Q: The target is ferredoxin-1, with this sequence: MAFVVTDNCIKCKYTDCVEVCPVDCFYEGPNFLVIHPDECIDCALCEPECPAQAIFSEDEVPEDMQEFIQLNAELAEVWPNITEKKDPLPDAEDWDGVKGKLQHLER

The starting binder is a nanobody, numbered sequentially along its chain: EVQLVESGGGLVQTGGSLRLSCTASGSIANMLLLGWYRQVPGTQYELVAGIIEKGHIYYEDSVKGRFTISRDNAKNTLYLQMNSLKPEDTGMYYCAGLREGSRSLSWGQGTQVTVSS

A model of the two together, with the target as the first chain:
């Protein structure tokens, strides 16, 4: 079982979670982060560290965000590995809490 | 492969203190993660406190200021000092560790903590 990055991370990309991941299983796109489900060890450190509260255990992902489970798995295979915290995106605070951001995902 | 054995649990009254110990079968100095998890019956495991290799220390909000995680590398032992205990702290406490190169956490068998009102 793995953790999953969901909607609220889109356009925010705080990356606090990256700093605490002991196995460096985060992968980054232009405005989103994903977790590689096979590399994740289910330690739960990243979940409370996300300022956007966008990270859930796979079995706790809200019903309306289930598509993020497959999305994380797919993008982790093509996006580069991120191992160090970076600054949030410039408008992160404006987008934090906005719903339905999948349409804004940049691949 | 590392084996972890917890001790120090027991019955204590509200406001009391316990110190949990977790002794490893090998060196803990280079573990990528050492942590304490707890489970209240009928619930998921929750991470209570953790130390990652670079010295970052995590505490769950409900235990901040009351619990202290620490380690003694010479004794290969992880500790959890629990002060100002509350009935909601009752549960089975597990020590867990991640050795470099491992794909999964190693878990102890747990020690029961019961806080009476």
């Amino acid at each position: 079982m793995a953790f999953v990055v969901t909607d609220n991370c889109i356009k925010c990309k705080y990356t606090d979670c990256v700093e605490v991941c002991p196995v460096d299983c985060f992968y980054e796109g232009p405005n989103f982060l994903v977790i590689h489900p096979d590399e994740c060890i289910d330690c739960a450190l990243c979940e409370p560290e996300c300022p956007a509260q966008a990270i859930f255990s796979e079995d706790e992902v809200p019903e309306d965000m289930q598509e993020f489970i497959q999305l994380n798995a797919e993008l982790a295979e093509v996006w580069p590995n991120i191992t160090e915290k970076k600054d949030p995106l410039p408008d992160a605070e404006d987008w934090d809490g906005v719903k339905g951001k999948l349409q804004h995902l940049e691949r | 492969e590392v084996q972890l054995v917890e001790s120090g649990g027991g019955l204590v009254q509200t406001g009391g203190s316990l110190r949990l110990s977790c002794t490893a079968s090998g060196s803990i100095a280079n573990m990528l993660l050492l942590g304490w998890y707890r489970q209240v019956p009928g619930t998921q495991y929750e991470l209570v406190a953790g130390i990652i290799e670079k010295g970052h220390i995590y505490y769950e909000d409900s235990v901040k200021g009351r619990f202290t995680i620490s380690r003694d590398n010479a004794k290969n032992t992880l500790y959890l000092q629990m002060n100002s205990l509350k009935p909601e702290d009752t549960g089975m406490y597990y020590c867990a560790g991640l050795r470099e190169g491992s794909r999964s956490l190693s878990w102890g068998q747990g020690t029961q903590v019961t806080v009476s009102s």

What is the site like?

A: It centers on two stretches of the target, V20 to D24 and D38 to L45. The nonpolar V20, P22, I41, C43 and L45 lie among acidic residues such as D24, D38 and E49. Every structure and outcome here is computed, with no binding measured. Each round is compared with the working design, the best so far.

Q: Round one is L33N, in the binder's CDR1, where leucine rests against target C43 and L45. What happens?

A: It comes out far behind in the prediction, with no reliable placement on the target. A small polar amide probably suits this nonpolar patch poorly.

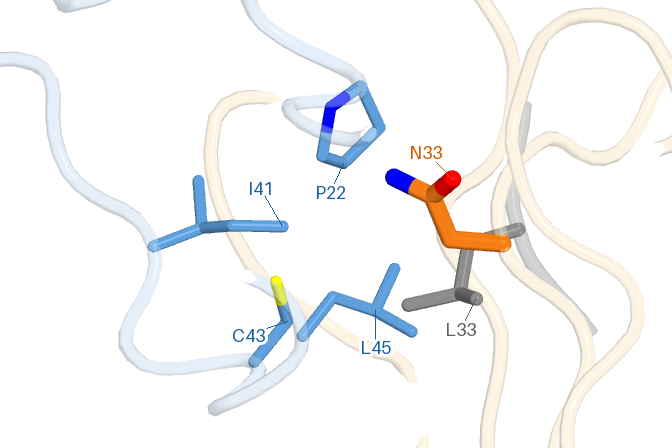
L33N is overlaid on the earlier pose near P22, I41, C43 and L45, with the old side chain gray, the new one orange and target residues blue. Dashes in these pictures mark polar contacts in a single prediction; the text goes by what most predictions agree on, which may be fewer bonds.

Q: What about L33R+R103E? Besides that leucine, it replaces a CDR3 arginine that hydrogen-bonds to the backbone of target D38.

A: The pair ranks far lower, and its pose is uncertain. Arginine may put a charge on the nonpolar patch, and glutamate may repel nearby acids, but their effects cannot be separated.

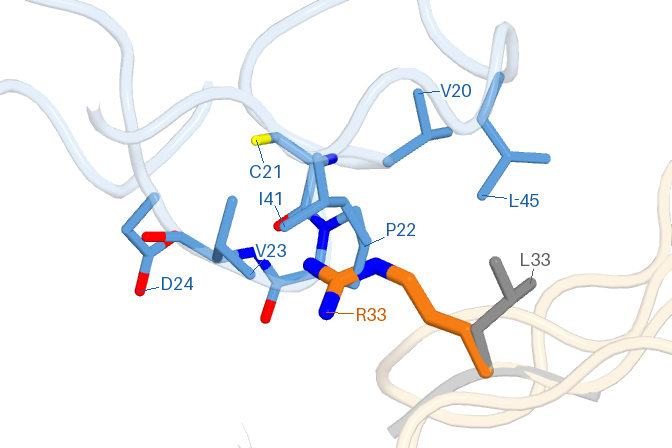
L33R is overlaid on the earlier pose near target V20 to D24, I41 and L45.

Q: Next is L32Y+L105Y. Binder L32 grazes target P22, while L105, in CDR3, lies against I41 and C43.

A: This is predicted to be very harmful, again with no dependable pose. Either ring might be too bulky for its place.

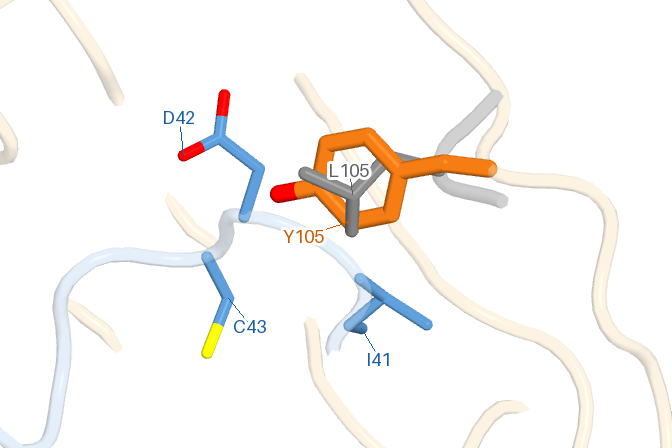
L105Y is overlaid on the earlier pose beside target I41, D42 and C43.

Q: And R103H alone, replacing the arginine bonded to target D38?

A: The ranking hardly moves, so the swap is not kept. Histidine only brushes target I41, which suggests that the arginine's bond is dispensable.

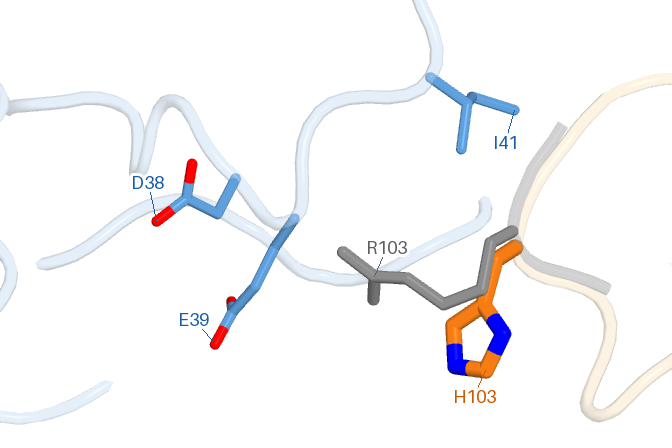
R103H is shown with target D38, E39 and I41.

Q: How does L33Y fare, at the leucine touching target C43 and L45?

A: It comes out ahead and becomes the working design. Tyrosine keeps both contacts and adds target P22. Aromatic rings pair well with proline, and the broader side chain probably covers more of the patch.

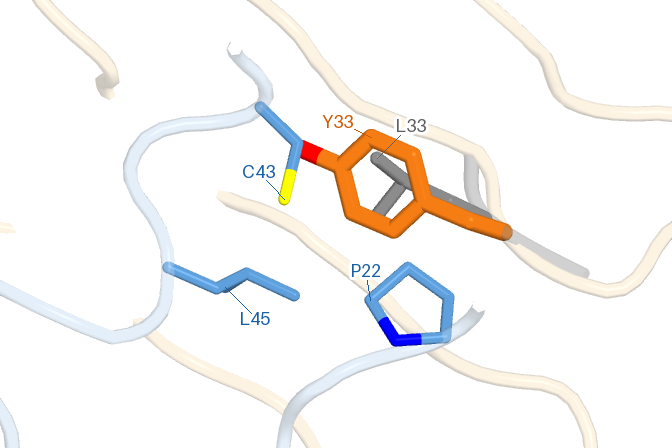
L33Y is shown with target P22, C43 and L45.

Q: Then comes H56Y+R103H. Binder H56, in CDR2, touches target V20, and R103 now only skims I41.

A: The pair ranks higher, and both swaps are carried forward. Y56 keeps V20 and also reaches target E49, forming a hydrogen bond, while H103 still skims I41. Since R103H made little difference earlier, tyrosine is the likelier contributor, though it is not tested alone.

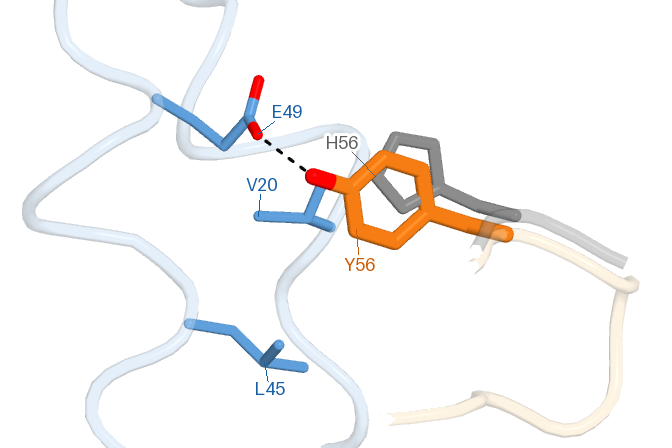
H56Y is shown with target V20, L45 and E49.

Q: What does Y56D do to the position contacting target V20 and E49?

A: It is predicted to be harmful. Aspartate makes no lasting contact, and binder Y58 shifts from target P48 toward V20 and E49. A short, negative side chain probably cannot cover the valine and is unwelcome near a glutamate.

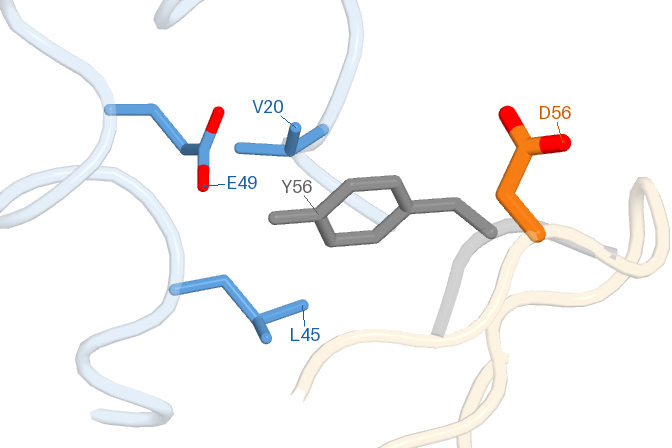
Y56D is shown with target V20, L45 and E49.

Q: Y56F+Y58M changes that same tyrosine and its CDR2 neighbor, which lies against target L45 and P48. Where does it land?

A: Behind the working design in the prediction. F56 has no stable contact, and M58 keeps L45 but trades P48 for E49. Phenylalanine lacks the hydroxyl that can bond to E49, although losing the ring at 58 could also explain the drop.

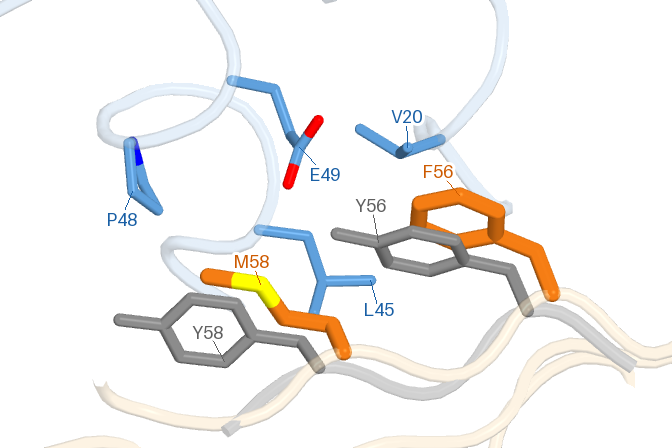
Y56F+Y58M is shown with target V20, L45, P48 and E49.

Q: How about S104R, at a CDR3 serine that just brushes target I41?

A: It is predicted to be harmless, but offers no gain and is left out. Arginine also just brushes I41 and finds no acidic partner, so extra positive charge here seems to add little.

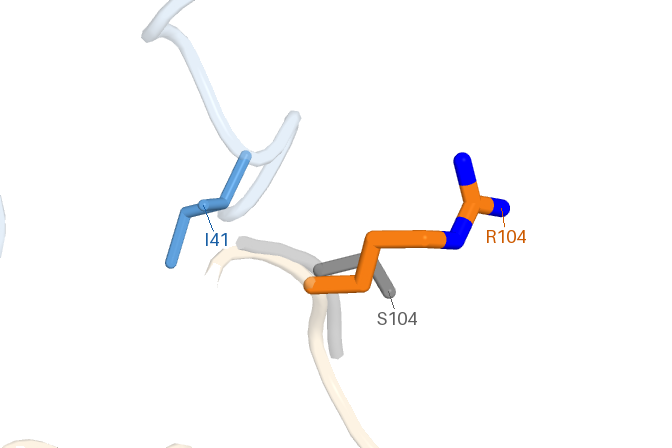
S104R is shown with target I41.

Q: Now L98A, at a CDR3 leucine that sits against target I41.

A: This ranks higher and joins the working design. Alanine still touches I41. Binder Y33 gains I41, I52 gains target P22, and H103 hydrogen-bonds to the backbone of D38, although framework Y37 loses its packing against C43. The smaller side chain may let its neighbors settle closer.

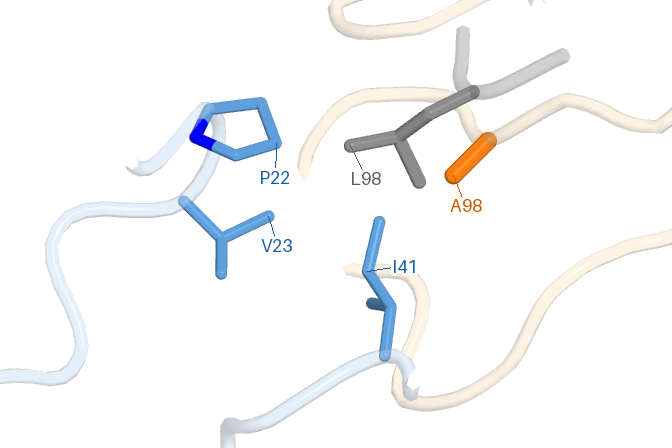
L98A is shown with target P22, V23 and I41.

Q: What of L32A+A98V? Binder L32 lightly touches target P22 and V23, and A98 contacts I41.

A: The prediction puts it far behind. A32 still grazes P22, and V98 keeps I41. Binder Y33 loses I41, H103 trades its D38 bond for contact with target V23 and E39, and Y37 regains its packing against C43. Branched valine may bring back crowding, but L32 could also matter by supporting its loop.

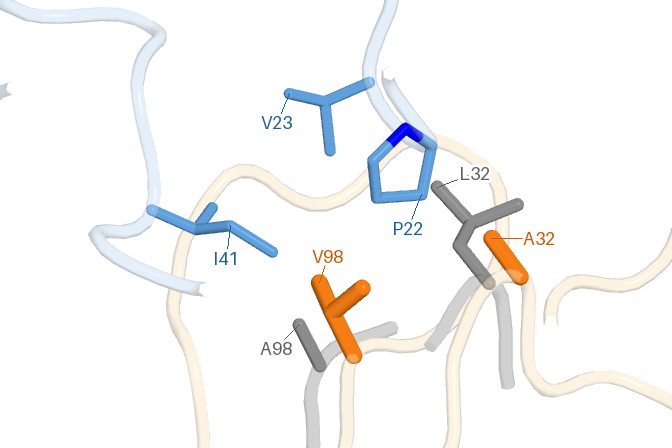
L32A+A98V is shown with target P22, V23 and I41.

Q: The next round is I52T+S102E. Binder I52, in CDR2, contacts target V20 and P22, while S102, in CDR3, skims E39 and I41.

A: It ranks about level and is not adopted. T52 keeps P22 but loses V20, binder Y56 picks up target L45, and E102 only skims I41. Position 102 may be too peripheral for its charge to matter.

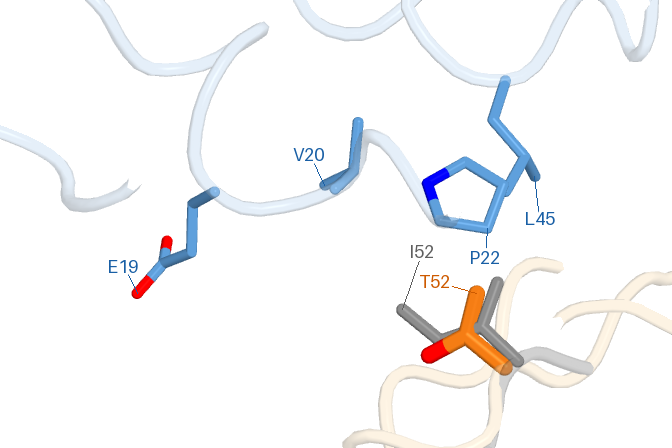
I52T is shown with target E19, V20, P22 and L45.

Q: And I52T by itself, at that isoleucine against target V20 and P22?

A: Again the prediction is essentially unchanged, and I52 stays. Threonine retains P22, and Y56's new contact with L45 may offset the loss of V20. The similar result suggests S102E is close to neutral too.

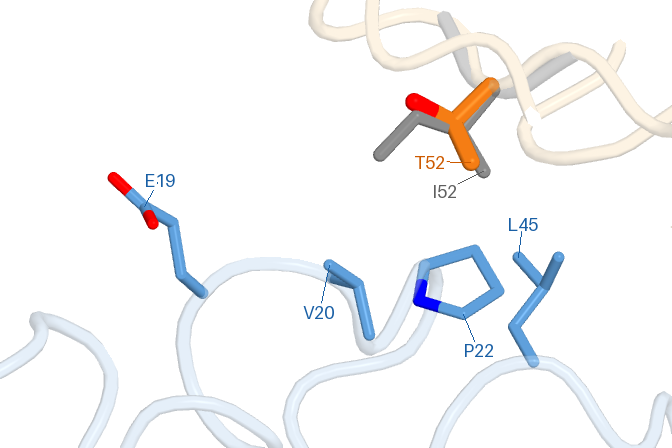
The single swap I52T is shown with target E19, V20, P22 and L45.

Q: What happens with L105A, where leucine covers target I41 and C43?

A: It ranks far lower. Alanine scarcely reaches I41, and binder A98 loses that residue too, though Y37 packs against C43 again. This single swap suggests that leucine's nonpolar bulk supports the center of the interface.

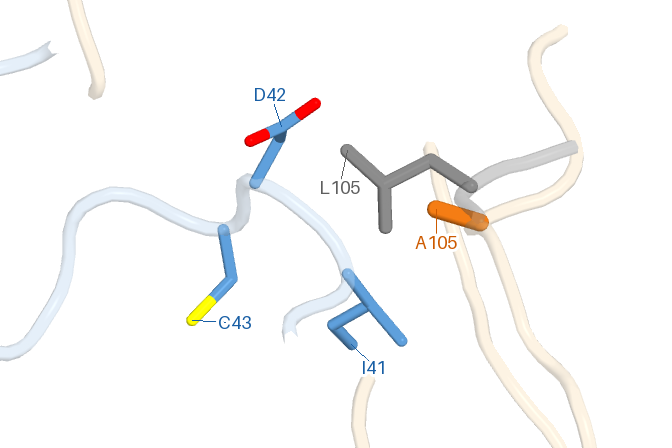
L105A is shown with target I41, D42 and C43.

Q: Take Y56T+H103N. Binder Y56 touches target V20 and bonds to E49, while H103 bonds to the backbone of D38.

A: Together they are predicted to be harmful, and both hydrogen bonds disappear. T56 only grazes V20, and N103 lightly touches target D38, C40 and I41. Binder A98 loses I41, and a salt bridge from binder K54 to target D24 goes as well. The new side chains may be too short, though neither is tested alone.

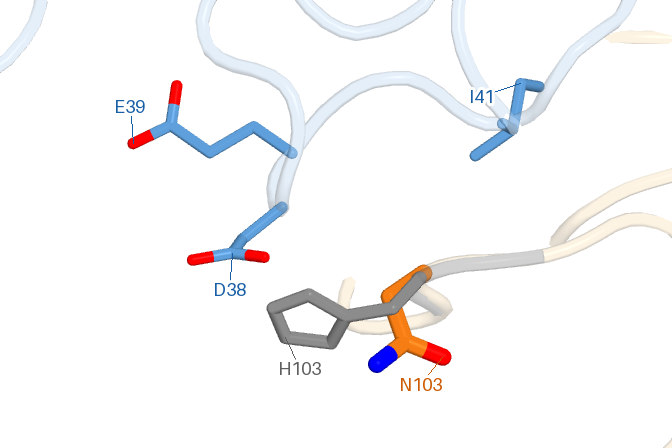
H103N is shown with target D38, E39 and I41.

Q: How does K54R+L105Y do? It changes the CDR2 lysine paired with target D24 and the leucine against I41 and C43.

A: It comes out far behind in the prediction, without a trustworthy pose. Arginine preserves the charge, and both variants containing L105Y fare this way, so crowding at 105 is a plausible but unconfirmed cause.

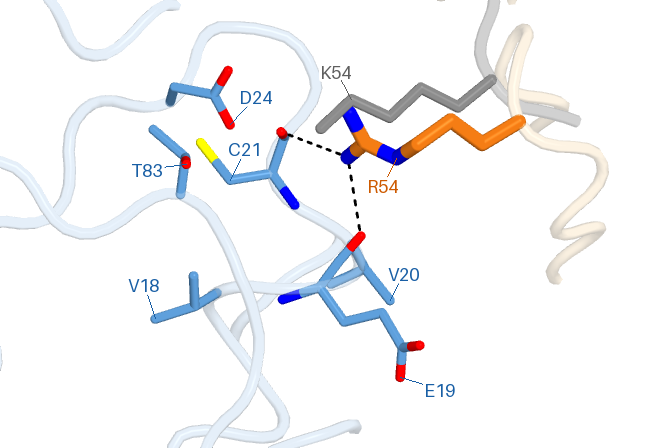
K54R is overlaid on the earlier pose near target V18 to C21, D24 and T83.

Q: What about Y33V+Y58L? Binder Y33 spans target P22, I41, C43 and L45, and Y58 contacts L45 and P48.

A: This pair ranks lower. V33 keeps only P22 and L45, while L58 keeps L45 and exchanges P48 for V20 and E49. Binder Y56 moves from V20 to target E19, I52 loses P22, and the K54 salt bridge breaks, though Y37 packs against C43 again. Smaller side chains probably fill the surface less well, but either swap could be responsible.

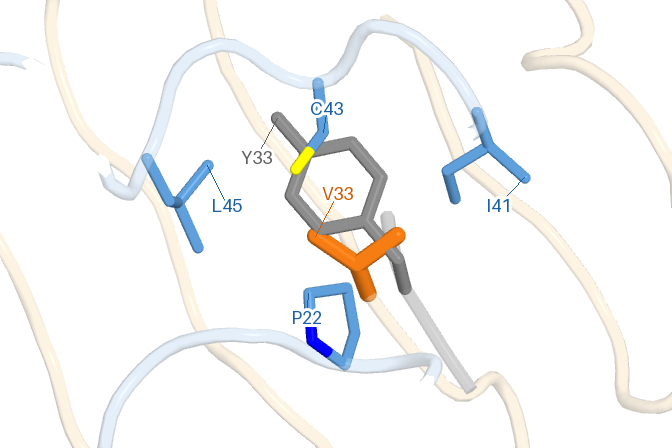
Y33V is shown with target P22, I41, C43 and L45.

Q: And I52M, at the isoleucine touching target V20 and P22?

A: The swap is predicted to be harmful. Methionine keeps both contacts and adds target L45, but binder Y33 and A98 lose I41, and K54 loses D24. Since threonine is tolerated, the longer chain may be nudging its neighbors out of place.

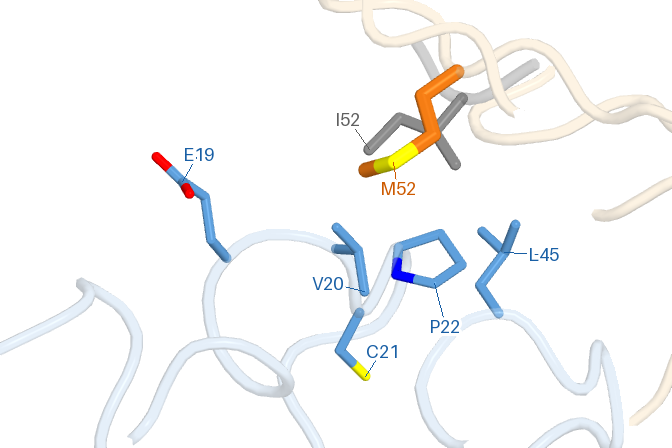
I52M is shown with target E19 to P22 and L45.

Q: Which design ranks highest overall?

A: The one carrying L33Y+H56Y+L98A+R103H, which comes out far ahead of the start and has a confidently predicted interface: EVQLVESGGGLVQTGGSLRLSCTASGSIANMLYLGWYRQVPGTQYELVAGIIEKGYIYYEDSVKGRFTISRDNAKNTLYLQMNSLKPEDTGMYYCAGAREGSHSLSWGQGTQVTVSS

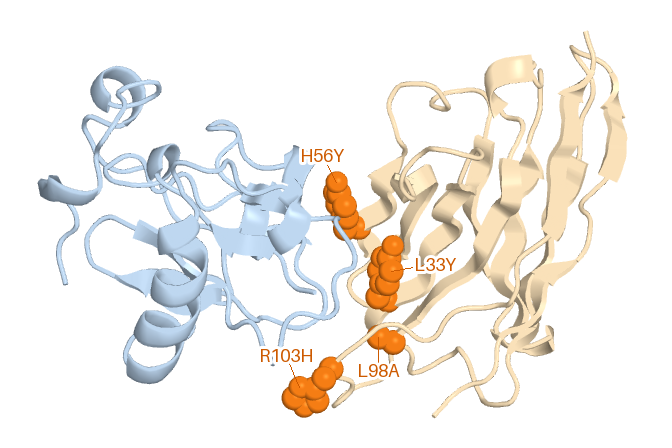
The whole final complex is shown with the target pale blue, the binder pale orange and the side chains that differ from the start as orange spheres.

Q: So what does this target want from a binder?

A: The predictions favor close nonpolar coverage of target P22, I41, C43 and L45. That means a broad tyrosine at binder position 33, leucine at 105, a small alanine at 98, and a compact, branched isoleucine or threonine at 52. Tyrosine is favored at 56, where it can both cover target V20 and bond to E49, and the best design retains Y58 against L45 and P48.

In that model, binder K54 pairs with target D24, H103 bonds to the D38 backbone, and framework Y37 and L47 meet C43 to L45, though none of these is shown to be essential. Positions 102 and 104 appear tolerant.

The predictions argue against a small polar residue at 33, aspartate at 56, methionine at 52 and alanine at 105. On the weaker evidence of paired swaps, they also disfavor arginine at 33, valine at 98 and tyrosine at 105.